# Substitutions at the interface between an antibody Fv and a DUF4286 family protein

The starting design was an antibody Fv that lay across helices and strands of its target, a DUF4286 family protein from *Porphyromonas gingivalis*. All structures and outcomes described here were computed, and none rests on a binding measurement.

Target sequence: MVLYNITWVTEAAVEETLIDYLRSTFIPSVVSDGSMHSPALHRIEKGAQEEGVSLALHFFADQSTDIDEYWCGPGAKHIATLIGKFGNRVMGFATTMRRIEL

Starting design: VH: DVKLVESGGGLVKLGGSLKLSCAASGFNFDIYFMSWVRQTPEKRLELVAVISMSGSKTYYPDTVKGRFTISRDNAQNTLYLQMSSLKSEDTALYYCARLNIFRLFSIDYWGQGTTLTVSS VL: DVVMTQTPLSLPVSLGDQASISCRSSQSLVDSDGNTFLHWYLQKPGQSPKLLIYKVSIRASGVPDRFSGSGSGTDFTLKISRVEAEDLGVYFCSQSEEYPFTFGGGTKLEIK

Folding the sequences together gives this model.
């Protein structure tokens, strides 16, 4: 099982609008494919002097090949649409993680 | 700092083979689609190959399909281009290029390039 | 393959002038969701290309606001409102809507 994490970075003024878009549009679009599942969204806590907002959006996939397949095609379109809505006010970065059994 | 450092270029005879390497540092290599792009002596830019994050998907334009193989070693942060059956039109400066899915698969970082010259 | 055609091939300017570069694609660069996959790169003399603008009009990080991109469908324009010496070089448009990703032939911005 592989975790695909997108870190979304934005300014505080945009955070509420971004969370609303993620909840109402981006996350439903991604999970409807079936290869990305179990979404979770977290705000990354920052120190008092740090500016901006970082959100971690997690999805699980069964295999790394599912991540490649999805984000090579339909996932890239959903990202492009989000970027078009928010422009330079939102930036995204991805991280993949392999689950270690406990 | 993001760094992409290509190596392995040189002079090769027609029909020969050569393997290019690209050492990546300063970023998390395994979350980026990677590519090779060449700049011909006429200064035209041409996509040569694309590889997905895990390496499970590749793409080649028809001009190189069957002759070139892109690969990656995510443990070593290294991208490769194996070239064979080289033709004179393969003479170019070859760039290692980072594709950014969050920028609509634009190339957000280019290496310095390594030169391949194919001679008769 | 999608053919990208740039005009002009060479654009001599004086510092402080406005510059305008055209790019035309042989087919629409708009996907089924309405996103346009058109980008601009600048290759300064002796350097590798660098991303300037993506998605028609979004400036890459660190790109000054004197650069602007516009257009739709198959016709696109890059404008520089006040040319500075650091803006000189070759500009390439590019598409990533369809494999293989393709580039325009380049426009050389140079001082008169």
């Amino acid at each position: 099982m592989v975790l695909y994490n997108i870190t979304w970075v934005t300014e505080a003024a945009v955070e509420e609008t971004l969370i609303d878009y993620l909840r109402s549009t981006f996350i439903p679009s991604v999970v409807s494919d079936g290869s990305m599942h179990s979404p979770a969204l977290h705000r990354i806590e920052k120190g008092a002097q740090e500016e901006g907002v970082s959100l971690a959006l997690h999805f699980f996939a069964d295999q790394s090949t599912d991540i490649d397949e999805y984000w090579c095609g339909p996932g890239a379109k959903h990202i492009a649409t989000l970027i078009g809505k928010f422009g330079n006010r939102v930036m995204g970065f991805a991280t993949t993680m392999r689950r270690i059994e406990l | 700092d993001v760094k992409l450092v290509e190596s392995g270029g040189g002079l090769v005879k027609l029909g020969g083979s050569l393997k290019l390497s690209c050492a990546a540092s300063g970023f998390n290599f395994d979350i980026y689609f990677m590519s090779w792009v060449r700049q011909t002596p006429e200064k035209r830019l041409e996509l040569v190959a694309v590889i997905s994050m895990s390496g499970s998907k590749t793409y080649y334009p028809d001009t190189v399909k069957g002759r070139f193989t892109i690969s990656r070693d995510n443990a070593q942060n290294t991208l490769y281009l194996q070239m064979s059956s080289l033709k004179s039109e393969d003479t170019a400066l070859y760039y290692c290029a980072r594709l950014n899915i969050f920028r609509l698969f634009s190339i957000d970082y280019w290496g310095q390039g390594t030169t391949l010259t194919v001679s008769s | 393959d999608v053919v990208m055609t740039q005009t002009p091939l060479s654009l001599p300017v004086s510092l402080g002038d406005q510059a305008s570069i055209s790019c035309r694609s042989s087919q629409s660069l708009v996907d089924s969701d309405g996103n346009t996959f058109l980008h601009w790169y600048l290759q300064k003399p002796g350097q590798s290309p660098k991303l300037l603008i993506y998605k028609v009009s979004i400036r890459a990080s660190g790109v000054p606001d004197r650069f602007s991109g516009s257009g739709s469908g198959t016709d696109f324009t890059l404008k520089i409102s006040r040319v500075e010496a650091e803006d000189l070089g070759v500009y390439f448009c590019s598409q990533s809507e369809e494999y293989p990703f393709t580039f325009g032939g380049g426009t050389k911005l140079e001082i008169k």

Binder residues are marked HC (heavy chain) or LC (light chain), and unmarked residues belong to the target. Numbering is sequential along each chain.

In CDR-H3, HC F102 lay against I6, W8, I79, G92, F93 and A94, with HC I101 beside it. CDR-H2 hydrogen-bonded to D68 through three serines and formed a salt bridge to E69. The light chain followed the target from K77 to N88.

## Round 1

HC I101F, HC F102L, LC N35Q and LC R59L were introduced together. HC I101 had touched W71, A76 and I79, and HC F102 the hydrophobic patch around W8. LC N35 had contacted A80 and hydrogen-bonded to T81, and LC R59 had made a backbone hydrogen bond to N88.

Modelled with the target, the variant appeared to be a far weaker binder. It could not be placed reliably, so contacts offered no explanation, although reshaping two adjacent hydrophobic residues may have spoiled the fit of CDR-H3.

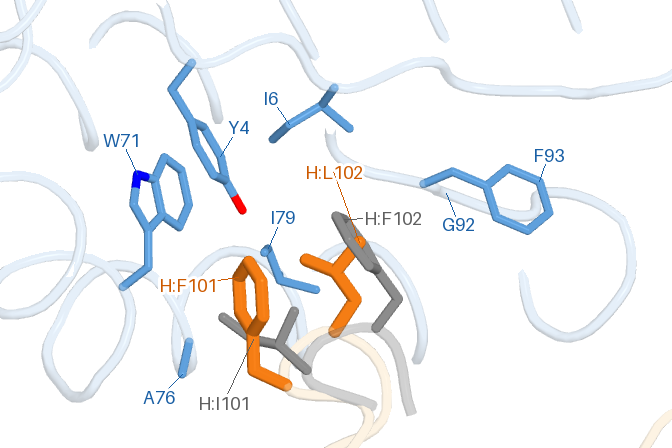
HC I101F and HC F102L, overlaid on the starting pose (old side chains gray, new orange), near target I6, W71, I79 and F93 (blue). These views use one predicted model apiece and draw its polar contacts as dashes; the text follows the consensus of the predictions, so the two can differ.

## Round 2

HC S56K replaced a serine hydrogen-bonded to D68, and LC Y54A removed a framework ring that grazed I83 and N88. The predicted effect on binding was strongly detrimental.

The lysine rested against T65 without bonding to D68, and the alanine made no lasting contact. Losing the serine's bond plausibly outweighed a new one from LC K55 to the A80 backbone, but neither substitution was tested alone.

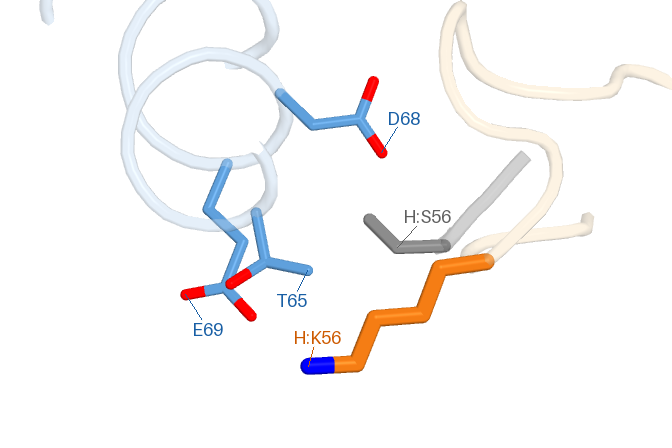
HC S56K beside target T65, D68 and E69.

## Round 3

HC M53P replaced a methionine lying against Y4, while HC S54A removed a hydroxyl bonded to D68. Per the model, binding moved upward, and the variant became the incumbent.

The proline only brushed D68, and the alanine kept the backbone bond to it. HC S56 gained contact with T65, and LC I58 with G87 and N88, while LC R59 lost its bond to N88. Proline may have stiffened the loop in a suitable conformation, though the two contributions could not be separated.

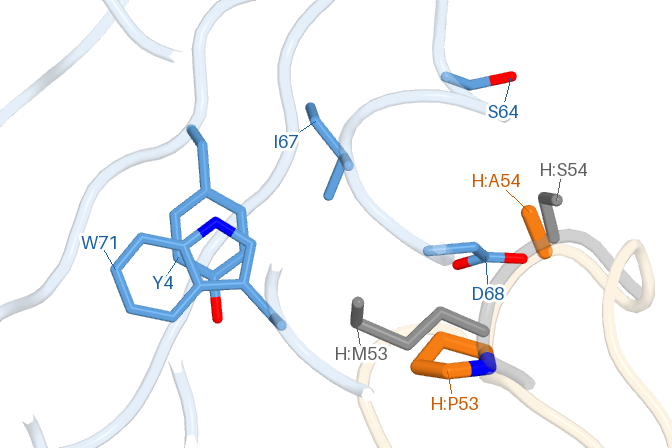
HC M53P and HC S54A near target Y4, S64 and D68.

## Round 4

LC F37W enlarged a ring that had scarcely reached A80. Predicted binding was stronger, and the substitution was carried forward.

The tryptophan lay against A76, K77 and A80, while LC D31 gained contact with K77 and LC I58 with I83. The larger indole probably filled space along the helix that phenylalanine had left open.

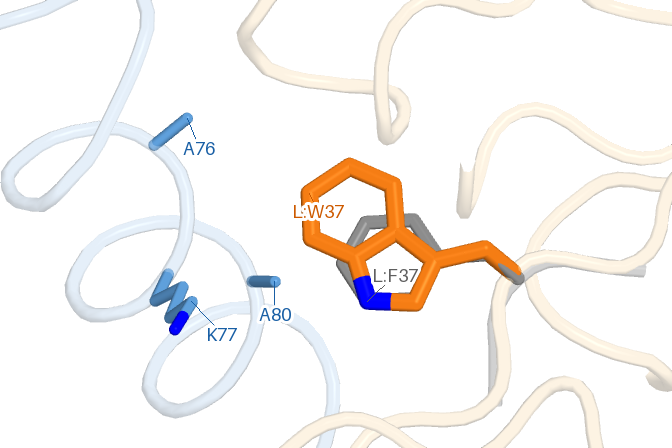
LC F37W with target A76, K77 and A80.

## Round 5

HC P53W and LC D33G changed two residues with only marginal contacts, the proline to D68 and the aspartate to K77, H78 and T81. Introduced into the incumbent, they produced a large loss in predicted binding.

The tryptophan touched Y4, I67, D68 and W71 and hydrogen-bonded to D68, while the glycine grazed only T81. HC S56 lost T65, and HC F105 shifted from A76 to C72. Despite the added contacts, the bulky ring may have displaced CDR-H2, or either substitution may have loosened its loop.

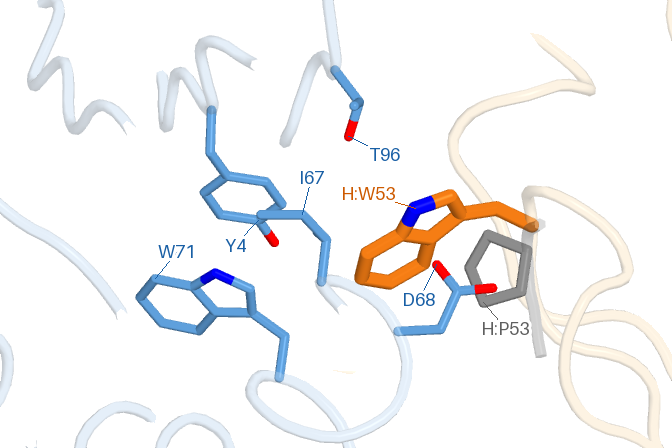
HC P53W among target Y4, I67, D68 and W71.

## Round 6

LC D33N removed the charge from the aspartate bordering K77, H78 and T81. The modelled variant seemed no different as a binder and was not retained.

Asparagine made the same faint contacts, and LC I58 lost I83. The negative charge apparently contributed little.

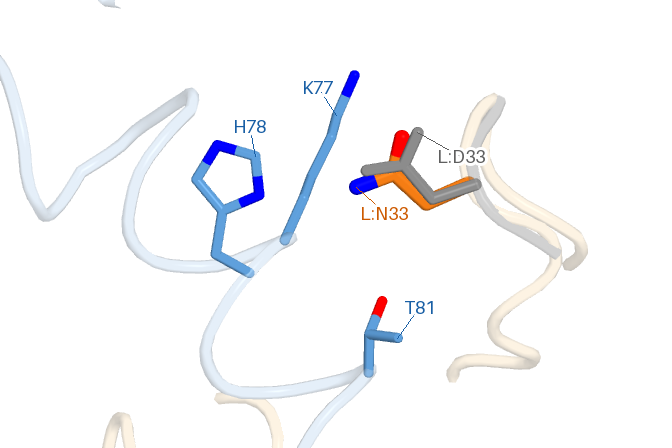
LC D33N near target K77, H78 and T81.

## Round 7

HC I31N, HC T58I and LC I58L were combined with LC D33N. HC I31 had lain against A94 and T95, and LC I58 against I83 and G87. HC T58 had no persistent contact, and LC D33 remained peripheral. The computed effect on binding was favorable, and all four entered the incumbent.

HC N31 kept T95 and exchanged the A94 contact for a hydrogen bond to the T96 backbone. LC L58 kept only G87, and contacts at the other two positions were unchanged. An amide suits the exposed backbone of a strand, making the new bond a plausible but unisolated cause.

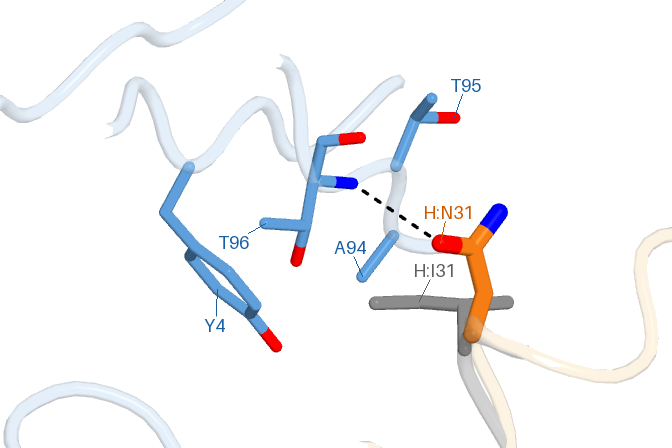
HC I31N alongside target A94, T95 and T96.

## Round 8

This round combined HC F33I, HC K57R, LC W37Y and LC Y54F. HC F33 had touched C72, and HC K57 had spanned D68, E69 and C72. LC W37 had covered A76, K77 and A80, and LC Y54 now hydrogen-bonded to N88. Per the model, binding moved neither up nor down, and the incumbent stood.

Isoleucine kept C72 and arginine kept the E69 salt bridge, but both new light-chain rings merely skimmed the target. HC I101 lost W71 and A76, while HC F105 gained C72. These mostly thinner contacts did not explain the unchanged outcome.

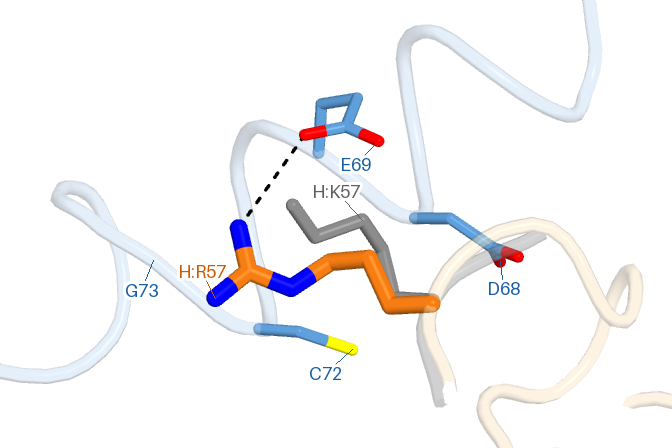
HC K57R near target D68, E69, C72 and G73.

## Round 9

LC K55N shortened a side chain resting on G84. Predicted binding was about the same, and the lysine stayed.

Asparagine only grazed I83 and G84, while HC L104 gained I83. The lysine's charge and reach therefore seemed dispensable.

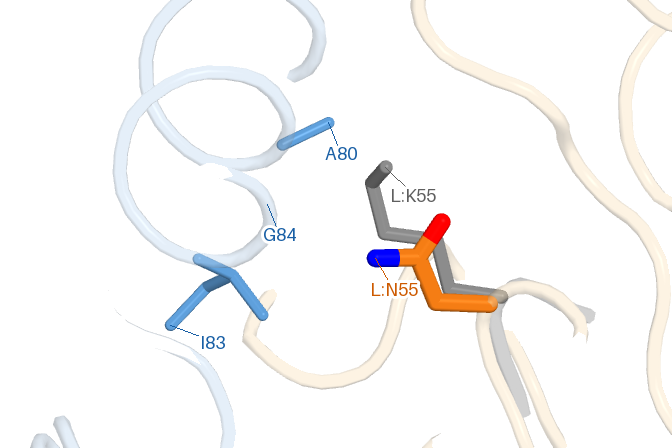
LC K55N with target A80, I83 and G84.

## Round 10

LC R59I replaced an arginine that had by now regained its backbone hydrogen bond to N88. In the incumbent, it produced no net change in predicted binding and was set aside.

Isoleucine preserved the bond, as expected for an interaction made through the main chain.

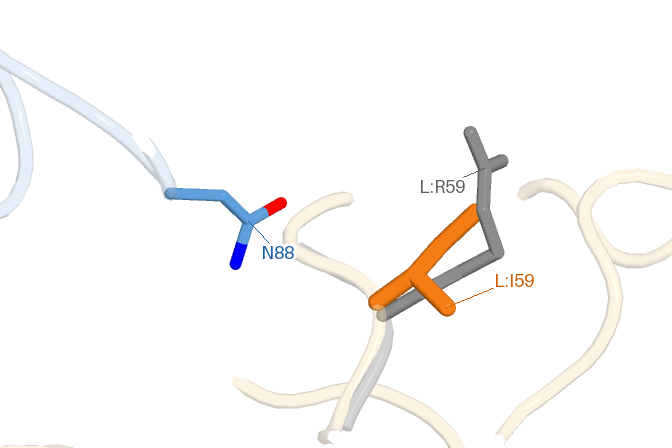
LC R59I beside target N88.

## Round 11

LC S32D placed a carboxylate where serine had hydrogen-bonded to K77. In the modelled complex, the variant appeared to bind much like the incumbent, which was kept.

A salt bridge replaced the hydrogen bond. The cost of desolvating the charges may have offset their attraction.

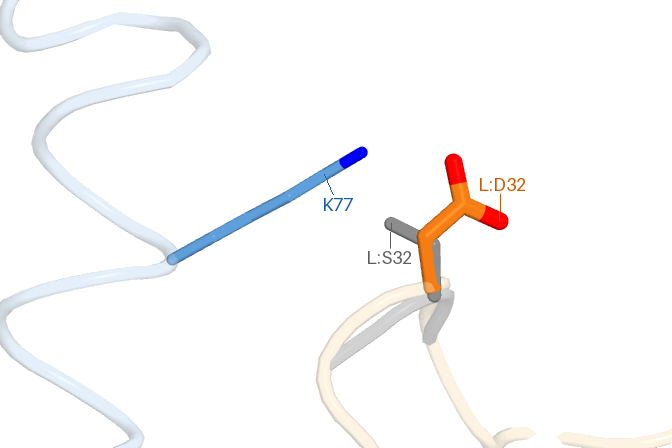
LC S32D beside target K77.

## Round 12

HC K57R, at the lysine paired with E69, accompanied LC W37M, at the tryptophan covering A76, K77 and A80. The predicted effect on binding was detrimental.

Arginine kept the salt bridge, but methionine hardly reached A80. HC I101 lost W71 and A76 and LC D31 lost K77, although HC L104 gained I83. Methionine was the likelier cause, since arginine had been tolerated in round 8. Tyrosine had also made little contact in that round, so an aromatic ring may matter in ways the contacts did not reveal.

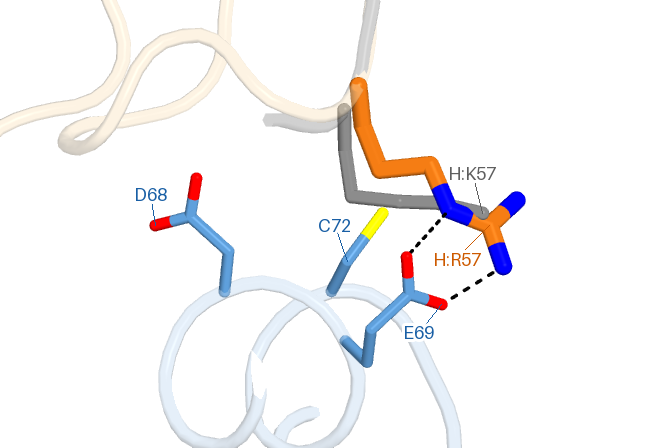
HC K57R with target D68, E69 and C72.

## Round 13

HC K57R, again opposite E69, was paired with LC K55W, at the lysine touching G84. Modelled binding stayed roughly level, and neither was retained.

Arginine held only the salt bridge, while tryptophan kept G84 and hydrogen-bonded to the A80 backbone. Either small effects cancelled or, as earlier rounds suggested, both positions were permissive.

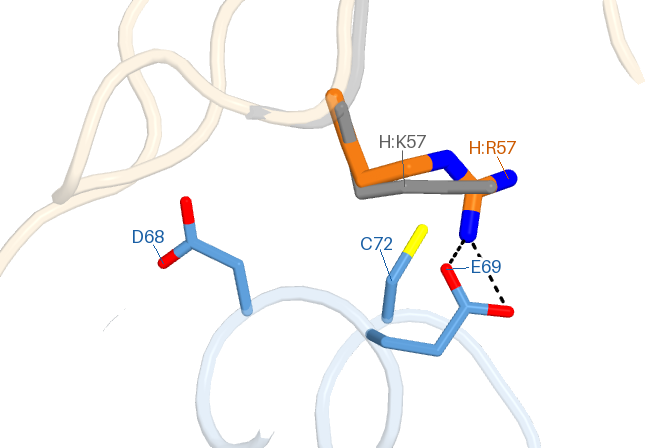
HC K57R near target D68, E69 and C72.

## Round 14

HC F33Y, HC A54Y, HC S56Q and HC F102W each enlarged a side chain. HC F33 had touched C72, and HC F102 the patch around W8. HC A54 and HC S56 had both bonded to D68, touching S64 and T65 respectively. Predicted binding was far weaker.

HC W102 kept the same partners, and HC Y33 added a bond to the D68 backbone. However, HC Y54 turned to T96, HC Q56 kept only T65, and HC G55 and HC K57 also lost D68. Disruption of the network around D68 was the likeliest explanation, consistent with round 2.

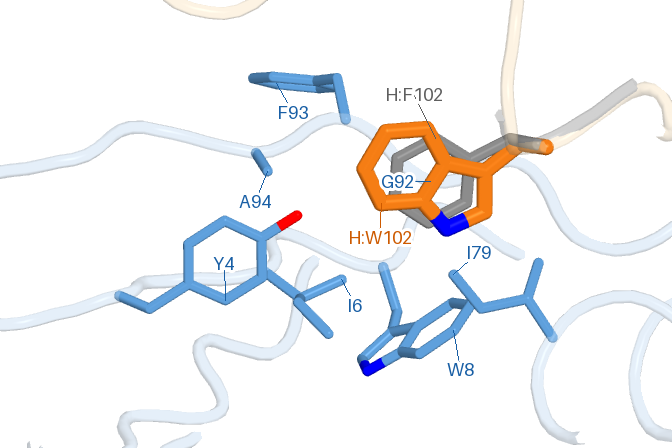
HC F102W among target I6, W8, I79 and F93.

## Round 15

HC F33Y, at the ring touching C72, was combined with LC N33Q, at the amide bordering K77, H78 and T81. The pair produced no net change in predicted binding and was not adopted.

Tyrosine hydrogen-bonded to the backbones of D68 and C72, while glutamine lay against K77 and bonded to H78 and T81. HC F105 gained C72, but both it and HC I101 lost A76. Lost packing and the cost of desolvation may have cancelled the polar gains.

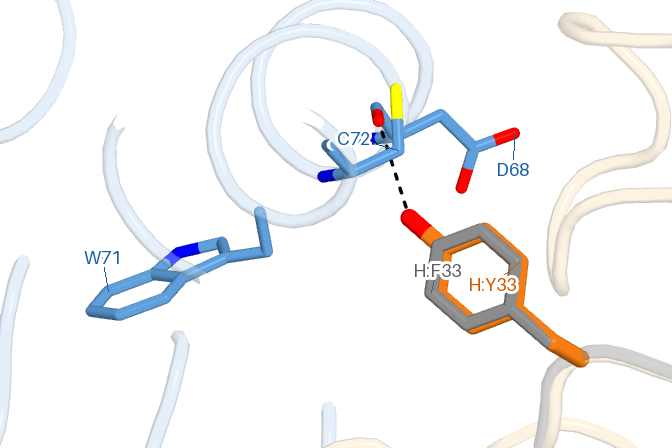
HC F33Y near target D68, W71 and C72.

## The final design and what the predictions favored

The best design was that of round 7, predicted to bind far more strongly than the start. It carried HC I31N, HC M53P, HC S54A, HC T58I, LC D33N, LC F37W and LC I58L.

Final design: VH: DVKLVESGGGLVKLGGSLKLSCAASGFNFDNYFMSWVRQTPEKRLELVAVISPAGSKIYYPDTVKGRFTISRDNAQNTLYLQMSSLKSEDTALYYCARLNIFRLFSIDYWGQGTTLTVSS VL: DVVMTQTPLSLPVSLGDQASISCRSSQSLVDSNGNTWLHWYLQKPGQSPKLLIYKVSLRASGVPDRFSGSGSGTDFTLKISRVEAEDLGVYFCSQSEEYPFTFGGGTKLEIK

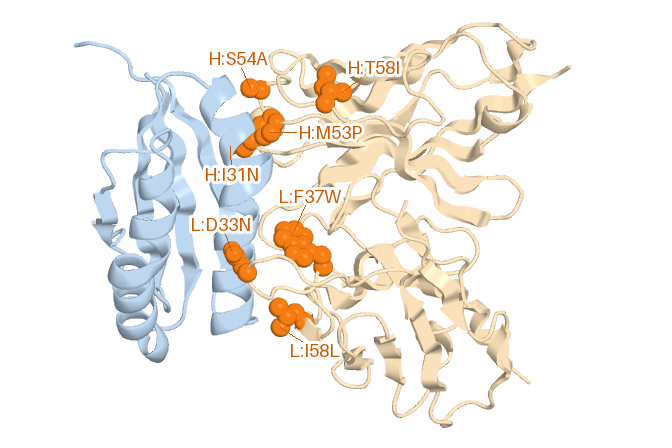
The final complex, with the target pale blue, the binder pale orange and the substituted side chains as orange spheres.

The predictions favored a hydrophobic center flanked by polar contacts. HC I101 and HC F102 supplied that center, although neither was varied alone. Around D68, the preferred loop was compact, with HC P53 and HC A54 accompanying the hydroxyls of HC S52 and HC S56, and a positive charge at HC 57 facing E69. Tryptophan at LC 37, against A76, K77 and A80, gave the only gain traced to one substitution. Amides at HC 31 and LC 35 provided hydrogen bonds to T96 and T81.

LC 32, 33, 55 and 59 tolerated substitution, and extra polar contacts there brought no evident benefit. The predictions disfavored combinations that put bulky residues at HC 53, 54 or 56, removed the ring at LC 37, or reshaped both central CDR-H3 residues at once.